# Side-chain changes in a minibinder against an aminopeptidase

The target was an aminopeptidase, possibly a single domain of it, with this sequence: MRKDKKQVIGDEIGDAQIKLFLDFEPVDATSPSLHKLIKAYRGLRIDDFERFLTFFVEAGLDLDGKDEHGNDFVALIKDQRNAADYIELIEKARG

The starting design was a 91-residue minibinder: PTKEEKRETLDWIFDLLEDILHAAGKKGMLEALFLYAKNLSSHVEEFLGEDAKDEFLRQIRSAIDTSKSTEEIRRKLREIKTEFIERLEAQ

Predicted structure:
């Protein structure tokens, strides 16, 4: 069953606070880069996610990281109803 | 949202707050924990009401202000999570 993206409502988050998401670490076999993308997707509103991606790329992290099943970020979220704008942002960042 | 969806949302909120505590604690940025709690508290208000949201924020503020270590804050976050999940289940 498809899950909806939970909306985050509130004030704009500063750069230092967004960069905390770069420090999140997985506890399983998931790629560290994919883990950070999924956490940011769930925790940030769309405009903060766009800024997060800028920092993510600057840090040299992998936009194409995969889980243990070979799924990348887009594959994991593509069926969620409110994911389209986030998919557009990551595809733009990928080039 | 269903009660199951509300529970999933609360689980996710506290999971994120623990991640933030770990990262922010290493950087001396514990006020970030409260900032994210404030931004996520609209879900607590929606699910459990304004009084519950105020208590949620008060307890997180207290955990930050009265604890001597990030480990102590983590334990308090887990206690807070348990309390608010139980409140949701009791509705």
């Amino acid at each position: 069953m498809r899950k909806d993206k939970k909306q985050v409502i509130g004030d704009e988050i500063g750069d230092a606070q967004i960069k905390l998401f770069l420090d999140f670490e997985p506890v399983d076999a998931t790629s560290p880069s994919l883990h950070k993308l999924i956490k940011a997707y769930r925790g940030l509103r769309i405009d903060d996610f766009e800024r997060f991606l800028t920092f993510f790329v600057e840090a040299g992290l992998d936009l194409d990281g995969k889980d243990e099943h070979g799924n990348d970020f887009v594959a994991l979220i593509k069926d969620q109803r409110n994911a389209a704008d986030y998919i557009e942002l990551i595809e733009k960042a990928r080039g | 949202p269903t009660k199951e969806e509300k529970r999933e949302t609360l689980d996710w909120i506290f999971d994120l707050l623990e991640d933030i505590l770990h990262a922010a604690g290493k950087k001396g940025m514990l006020e970030a924990l409260f900032l994210y709690a404030k931004n996520l508290s609209s879900h607590v208000e929606e699910f459990l009401g304004e009084d519950a949201k105020d208590e949620f924020l008060r307890q997180i503020r207290s955990a930050i202000d009265t604890s001597k270590s990030t480990e102590e804050i983590r334990r308090k976050l887990r206690e807070i999570k348990t309390e608010f999940i139980e409140r949701l289940e009791a509705q």

Every structure and effect on binding described here was computed, and is best read as a plausible estimate, since none was measured.

Trial 1. The binder change Y36W left computed binding about level, and the starting design remained the incumbent. Tryptophan kept the tyrosine's packing against target Ile13, Gln17 and Phe21 and reached Leu44 as well, but gave up a hydrogen bond to the Gln17 backbone. Other binder contacts came and went, so gains and losses may have cancelled.

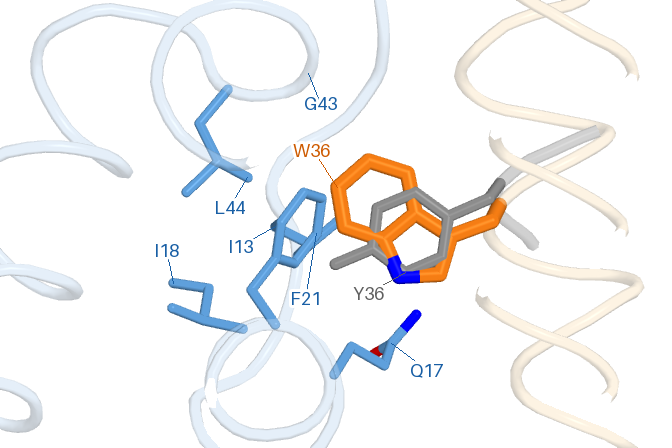
Y36W among target Ile13, Gln17, Phe21 and Leu44, with the old side chain in gray, the new one in orange and target residues in blue. Each close-up shows one of several predicted models, with close polar atoms joined by dashes; only those that persist from model to model count as bonds in the text.

Trial 2. H43R performed about as well as the incumbent in silico and was not kept. The binder's histidine, on helix 2, had made a hydrogen bond to the backbone of target Gln7, whereas arginine found no lasting partner. That bond was apparently dispensable.

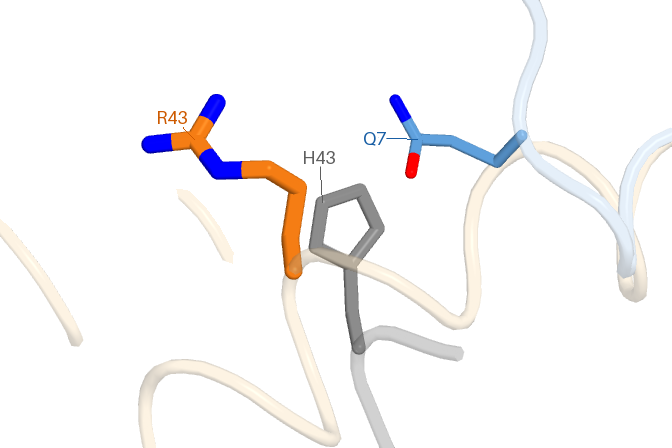
H43R beside target Gln7.

Trial 3. With L16S+K27S, computed binding went down sharply. On binder helix 1, Leu16 had rested against target Phe21 and Phe24, and Lys27 had formed a salt bridge with target Asp23. The variant could not be placed reliably on the target. Small, neutral serine is a poor substitute for either a hydrophobic contact or a charge pair, though the cost of each change was not separated.

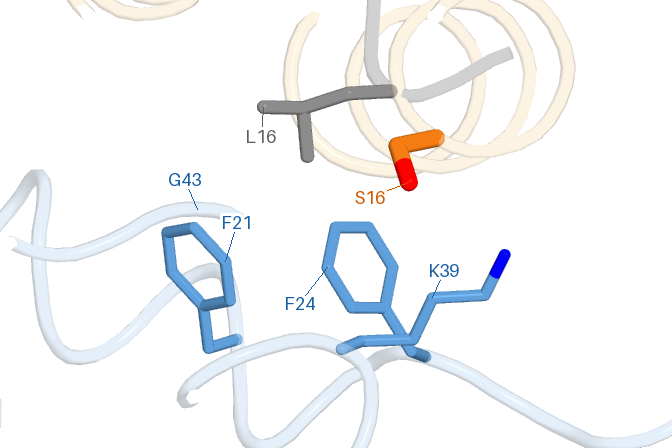
L16S near target Phe21, Phe24, Lys39 and Gly43.

Trial 4. D19N+M29V underperformed the incumbent by a wide margin in silico. Binder Asp19 had touched target Phe24 and paired with target Lys39, while Met29, in a binder loop, had lain against target Ala16 and Leu20. No dependable arrangement of the new complex emerged. Asparagine removed a charge and valine shortened a hydrophobic side chain, and either could have been responsible.

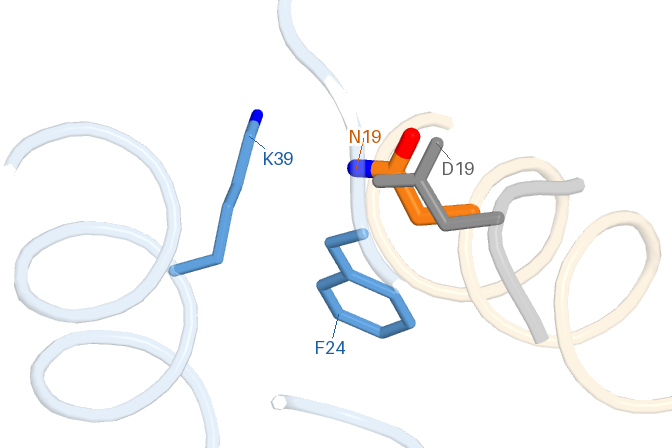
D19N beside target Phe24 and Lys39.

Trial 5. Computed binding went down with L16M+D19A. Methionine preserved the hydrophobic character of the binder position facing target Phe21 and Phe24, but alanine could not sustain the salt bridge to target Lys39. The missing charge was a plausible cause, although the variant's placement was uncertain and neither change was tried alone.

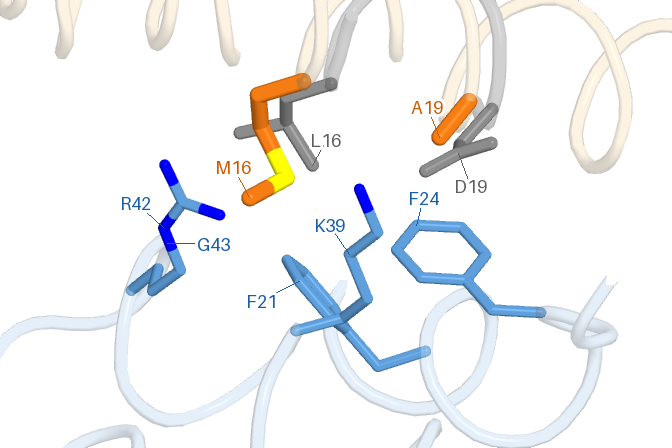
L16M+D19A with target Phe21, Phe24, Lys39 and Arg42.

Trial 6. I20L made little difference to computed binding, and the incumbent stayed. Like isoleucine, the binder's new leucine lay against target Phe24, and it also met target Leu20. Binder Met29 and Tyr36 picked up contacts with target Gln17 and Leu44, respectively. The site seemed to accept either isomer, with no evident reward for the added contacts.

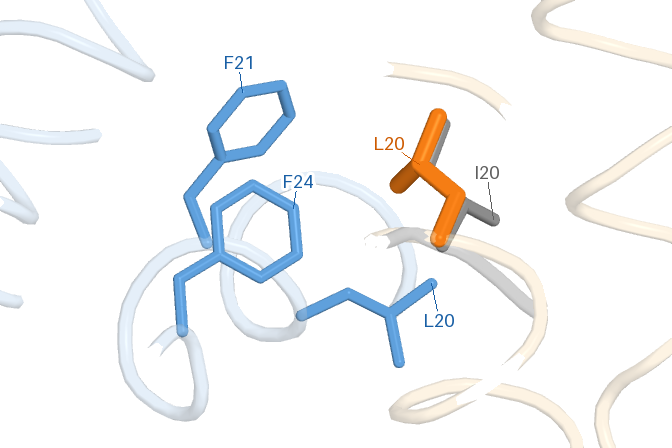
I20L against target Leu20, Phe21 and Phe24.

Trial 7. D19A+L35Y sent computed binding steeply down. The binder lost the carboxylate that had paired with target Lys39, and a larger ring replaced the leucine that had lain against target Ile13 and Gln17. There was no trustworthy model of the new contacts. Every variant that neutralized binder Asp19 had now fared poorly, which suggested that the charge mattered, but each had carried a second change.

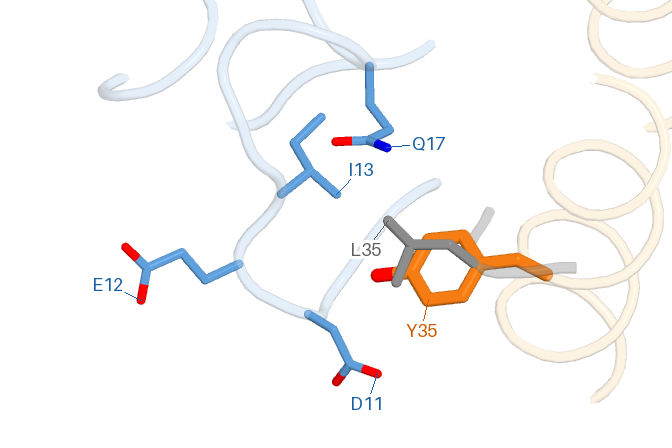
L35Y near target Asp11, Glu12, Ile13 and Gln17.

Trial 8. D19E far outperformed the starting design in silico and became the incumbent. Glutamate retained the contact with target Phe24 and the salt bridge to target Lys39, while also packing along that lysine and forming a hydrogen bond to target His35. Its extra methylene probably let the same charge reach more partners. Elsewhere, binder Met29 gained target Gln17 as binder Leu35 lost it, and binder Tyr36 reached target Leu44.

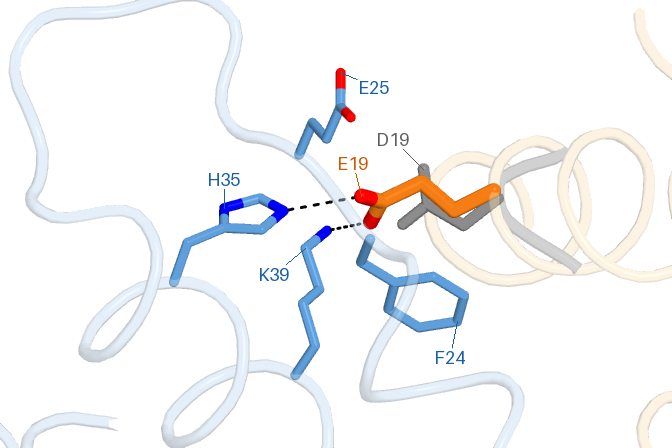
D19E with target Phe24, Glu25, His35 and Lys39.

Trial 9. L40V underperformed the new incumbent in silico. Neither side chain at this helix 2 position made steady contact with the target, and the one contact gained, between binder Ile20 and target Leu20, did not explain the decline. Valine is smaller and less suited to helices than leucine, so it may have supported the binder's own fold less well.

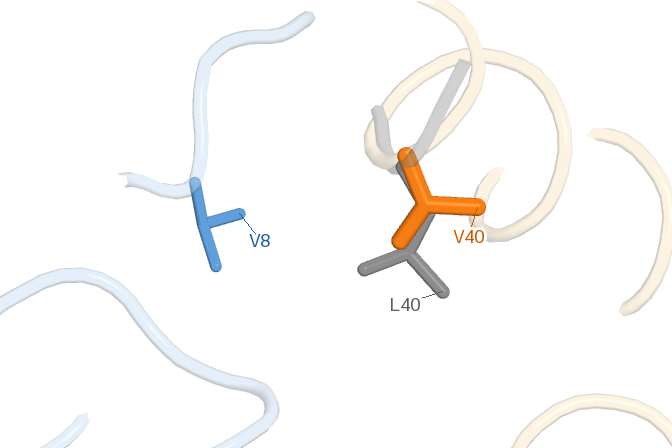
L40V shown with target Val8.

Trial 10. After I20A, computed binding went down. Alanine still touched target Phe24, but binder Leu16 lost that ring, and binder Ala24 and Met29 lost target Leu20. New contacts, from binder Glu19 to the target Glu25 backbone and from binder Tyr36 to target Leu20, evidently did not compensate. Since leucine had been tolerated, hydrophobic bulk here probably helped to organize the surrounding packing.

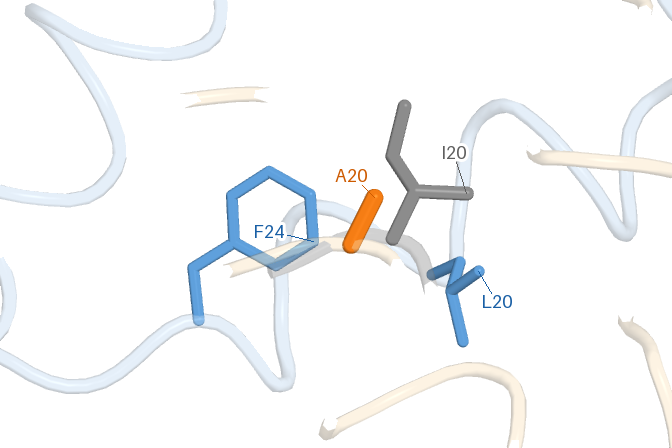
I20A beside target Leu20 and Phe24.

Trial 11. D15L brought computed binding down by a large amount. Binder Asp15 had formed a salt bridge with target Lys39 in the starting design, but only grazed it in the incumbent, as did the leucine. Direct contacts therefore did not account for the loss. An acid near that lysine may still have supplied a longer-range attraction that leucine could not.

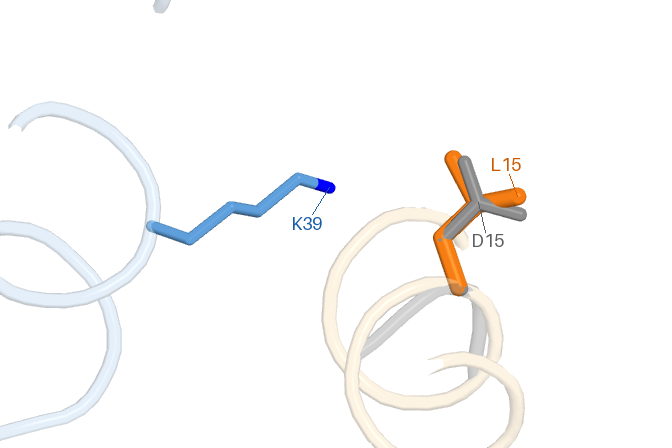
D15L near target Lys39.

Trial 12. E4A+R74A outperformed the incumbent in silico, and both changes were carried forward with D19E. The two binder positions, on helices 1 and 4, had no persistent contact with the target before or after, so the interface offered no explanation. Alanine's preference for helices may have helped the fold, but the gain could not be assigned to either change.

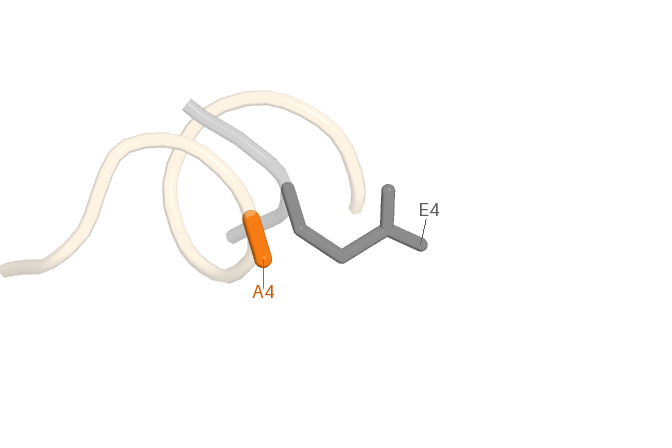
E4A on the binder, with no target residue close enough to be drawn.

Trial 13. Computed binding went far down with N39A. The binder's asparagine had only brushed target Ile13. With alanine, which settled against target Asp11, the whole binder shifted: its Glu8 paired with target Arg42, its Trp12 met target Val8 and Gly43, and its Tyr36 left target Leu44. Despite its light contact, asparagine may have helped to hold helix 2 in a favorable position.

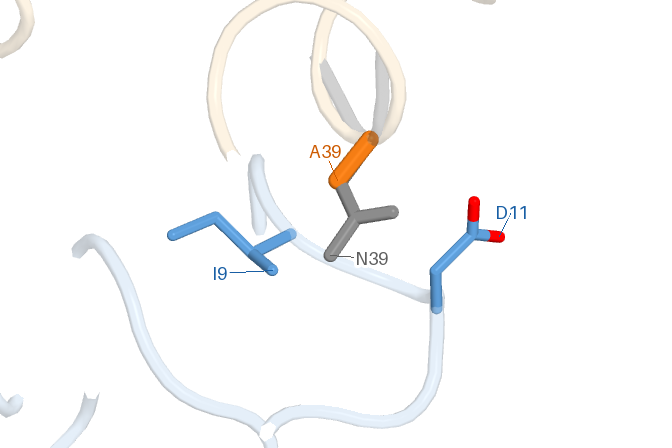
N39A near target Ile9 and Asp11, with the old binder superimposed on the new pose.

Trial 14. E19R+A32V heavily underperformed in silico, and the variant had no reliable placement. Arginine put a positive charge where binder Glu19 had engaged target His35 and Lys39, making repulsion a reasonable suspicion. Valine also added a branched side chain where binder Ala32 had just reached target Gln17 and Leu20, so the charge reversal could not take sole blame.

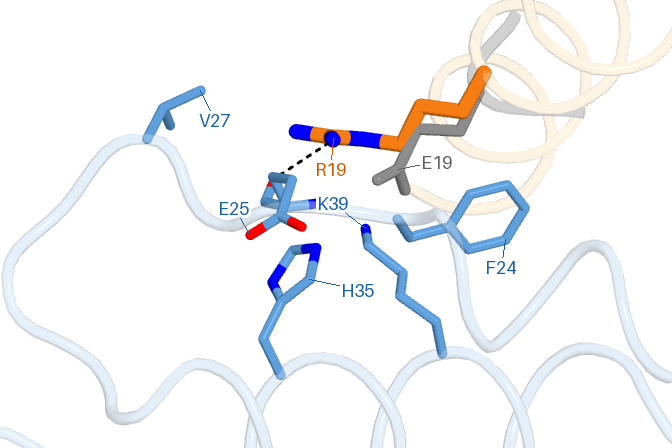
E19R among target Phe24, Glu25, His35 and Lys39.

Trial 15. K38T held computed binding roughly steady and was not adopted. Binder Lys38 had formed a salt bridge with target Asp11, while threonine merely skimmed target Ile9. This charge pair seemed to contribute little, as often happens when water competes for charged groups.

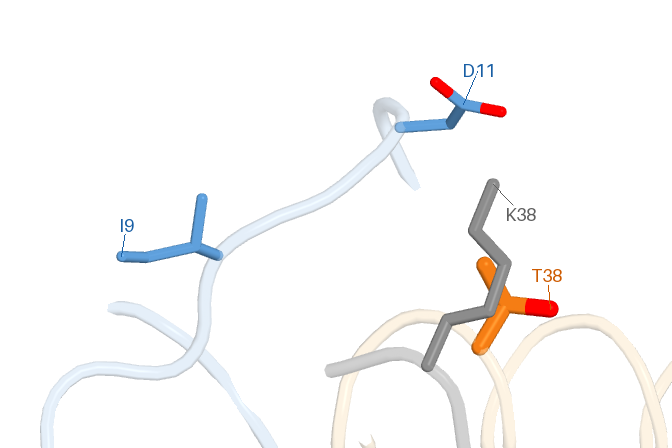
K38T beside target Ile9 and Asp11.

Trial 16. Computed binding went up with Y36F, which joined the incumbent. Phenylalanine kept the packing against target Ile13, Gln17, Phe21 and Leu44, and lost only the hydrogen bond to the Gln17 backbone. In this largely hydrophobic pocket, the bond may not have repaid the cost of removing water from the tyrosine hydroxyl.

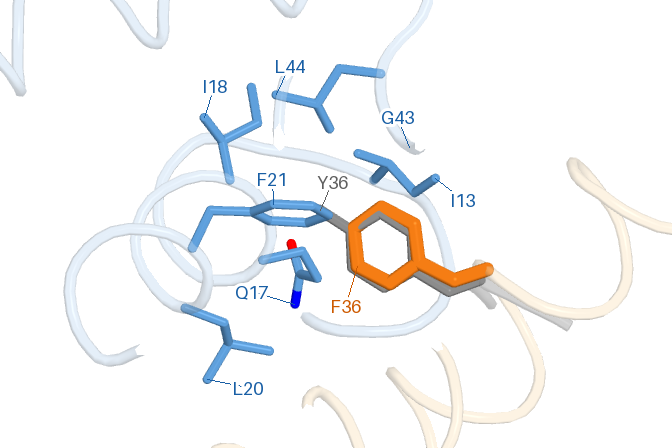
Y36F among target Ile13, Gln17, Phe21 and Leu44.

Trial 17. A32Y underperformed the updated incumbent severely in silico. Where the binder's alanine had lightly touched target Gln17 and Leu20, tyrosine lay against Gln17. Meanwhile binder Leu16, Ala23 and Phe36 lost their contacts with target Phe21, Leu20 and Leu44, respectively. The large ring probably acted as a wedge, disturbing the fit of both helices.

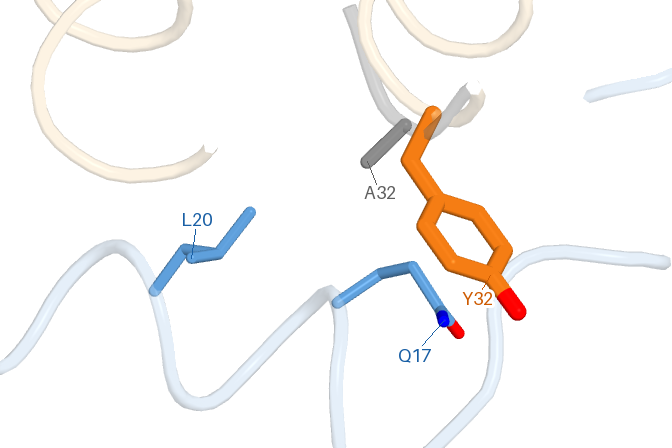
A32Y beside target Gln17 and Leu20.

Trial 18. With F36Y+N39W, computed binding went down a long way. Tyrosine restored the hydrogen bond to the target Gln17 backbone, and tryptophan leaned on target Arg45. Binder Glu8 gained a salt bridge to target Arg42, but binder Leu16 and Leu35 parted from target Lys39 and Asp11. Undoing Y36F presumably explained some of the decline, and the bulky tryptophan may have added to it, though it was not tested alone.

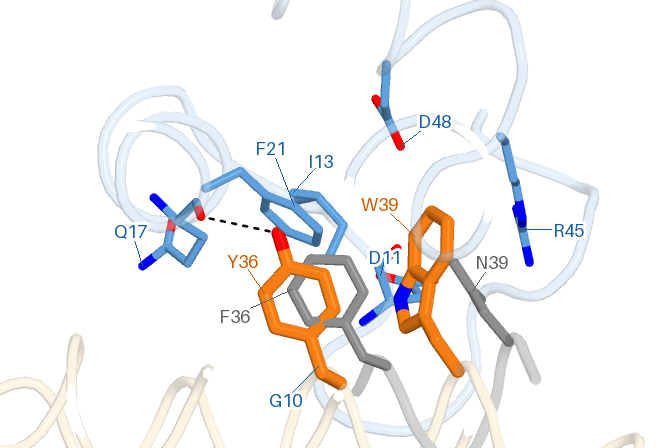
F36Y+N39W with target Asp11, Ile13, Gln17, Phe21 and Arg45.

Trial 19. F36L underperformed in silico, so phenylalanine stayed. Leucine held on to target Ile13 and Phe21 but no longer reached Gln17 or Leu44, and binder Leu16, Ala23 and Leu35 also lost packing contacts. Hydrophobicity alone appeared insufficient for a pocket that the broader aromatic ring filled more fully.

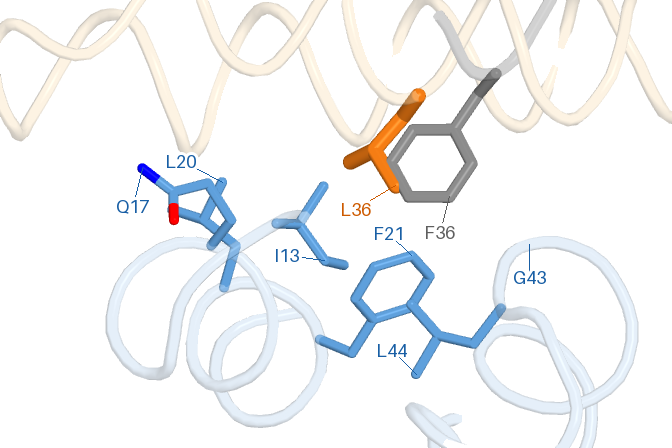
F36L among target Ile13, Gln17, Phe21 and Leu44.

The best design overall was the incumbent from trial 16, carrying E4A+D19E+Y36F+R74A. It far outperformed the starting design in silico, and its interface was predicted with confidence.

Its sequence was: PTKAEKRETLDWIFDLLEEILHAAGKKGMLEALFLFAKNLSSHVEEFLGEDAKDEFLRQIRSAIDTSKSTEEIARKLREIKTEFIERLEAQ

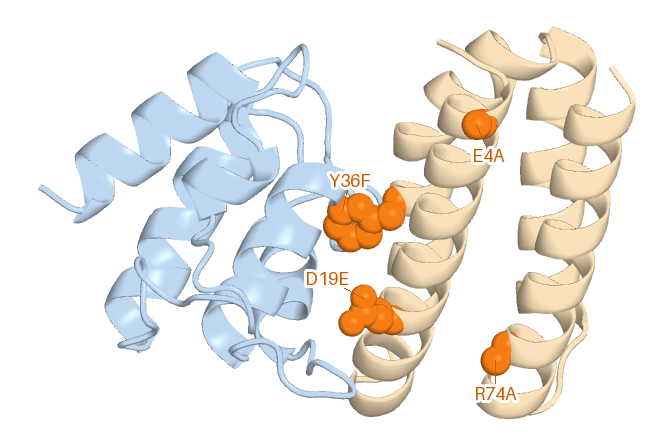
The final complex, with the target in pale blue, the binder in pale orange and the side chains changed by E4A+D19E+Y36F+R74A as orange spheres.

Taken together, the predictions favored a binder that covered the target's hydrophobic surface with two helices and a loop. Binder Leu16, Ile20, Ala23 and Met29 lay over the patch formed by target Leu20, Phe21 and Phe24, and position 20 did best with the bulk of isoleucine or leucine. On helix 2, binder Leu35 covered target Ile13, while position 36 filled the pocket of target Ile13, Gln17, Phe21 and Leu44. Phenylalanine was preferred there to tyrosine or leucine, and tryptophan only matched tyrosine.

Among polar contacts, the predictions most clearly favored glutamate at binder position 19, long enough to engage both target His35 and Lys39. They also favored keeping binder Asp15, Asn39 and Leu40, despite little or no direct contact, and the paired alanines at positions 4 and 74. Binder Trp12 on target Arg42 and binder Lys27 on target Asp23 persisted without being tested singly, whereas binder Lys38 and His43 proved replaceable. The changes to avoid were a large ring at binder position 32, smaller side chains at 20 or 36, leucine at 15, alanine at 39, valine at 40 and, on the less certain evidence of paired changes, serine at 16 or loss of the negative charge at 19.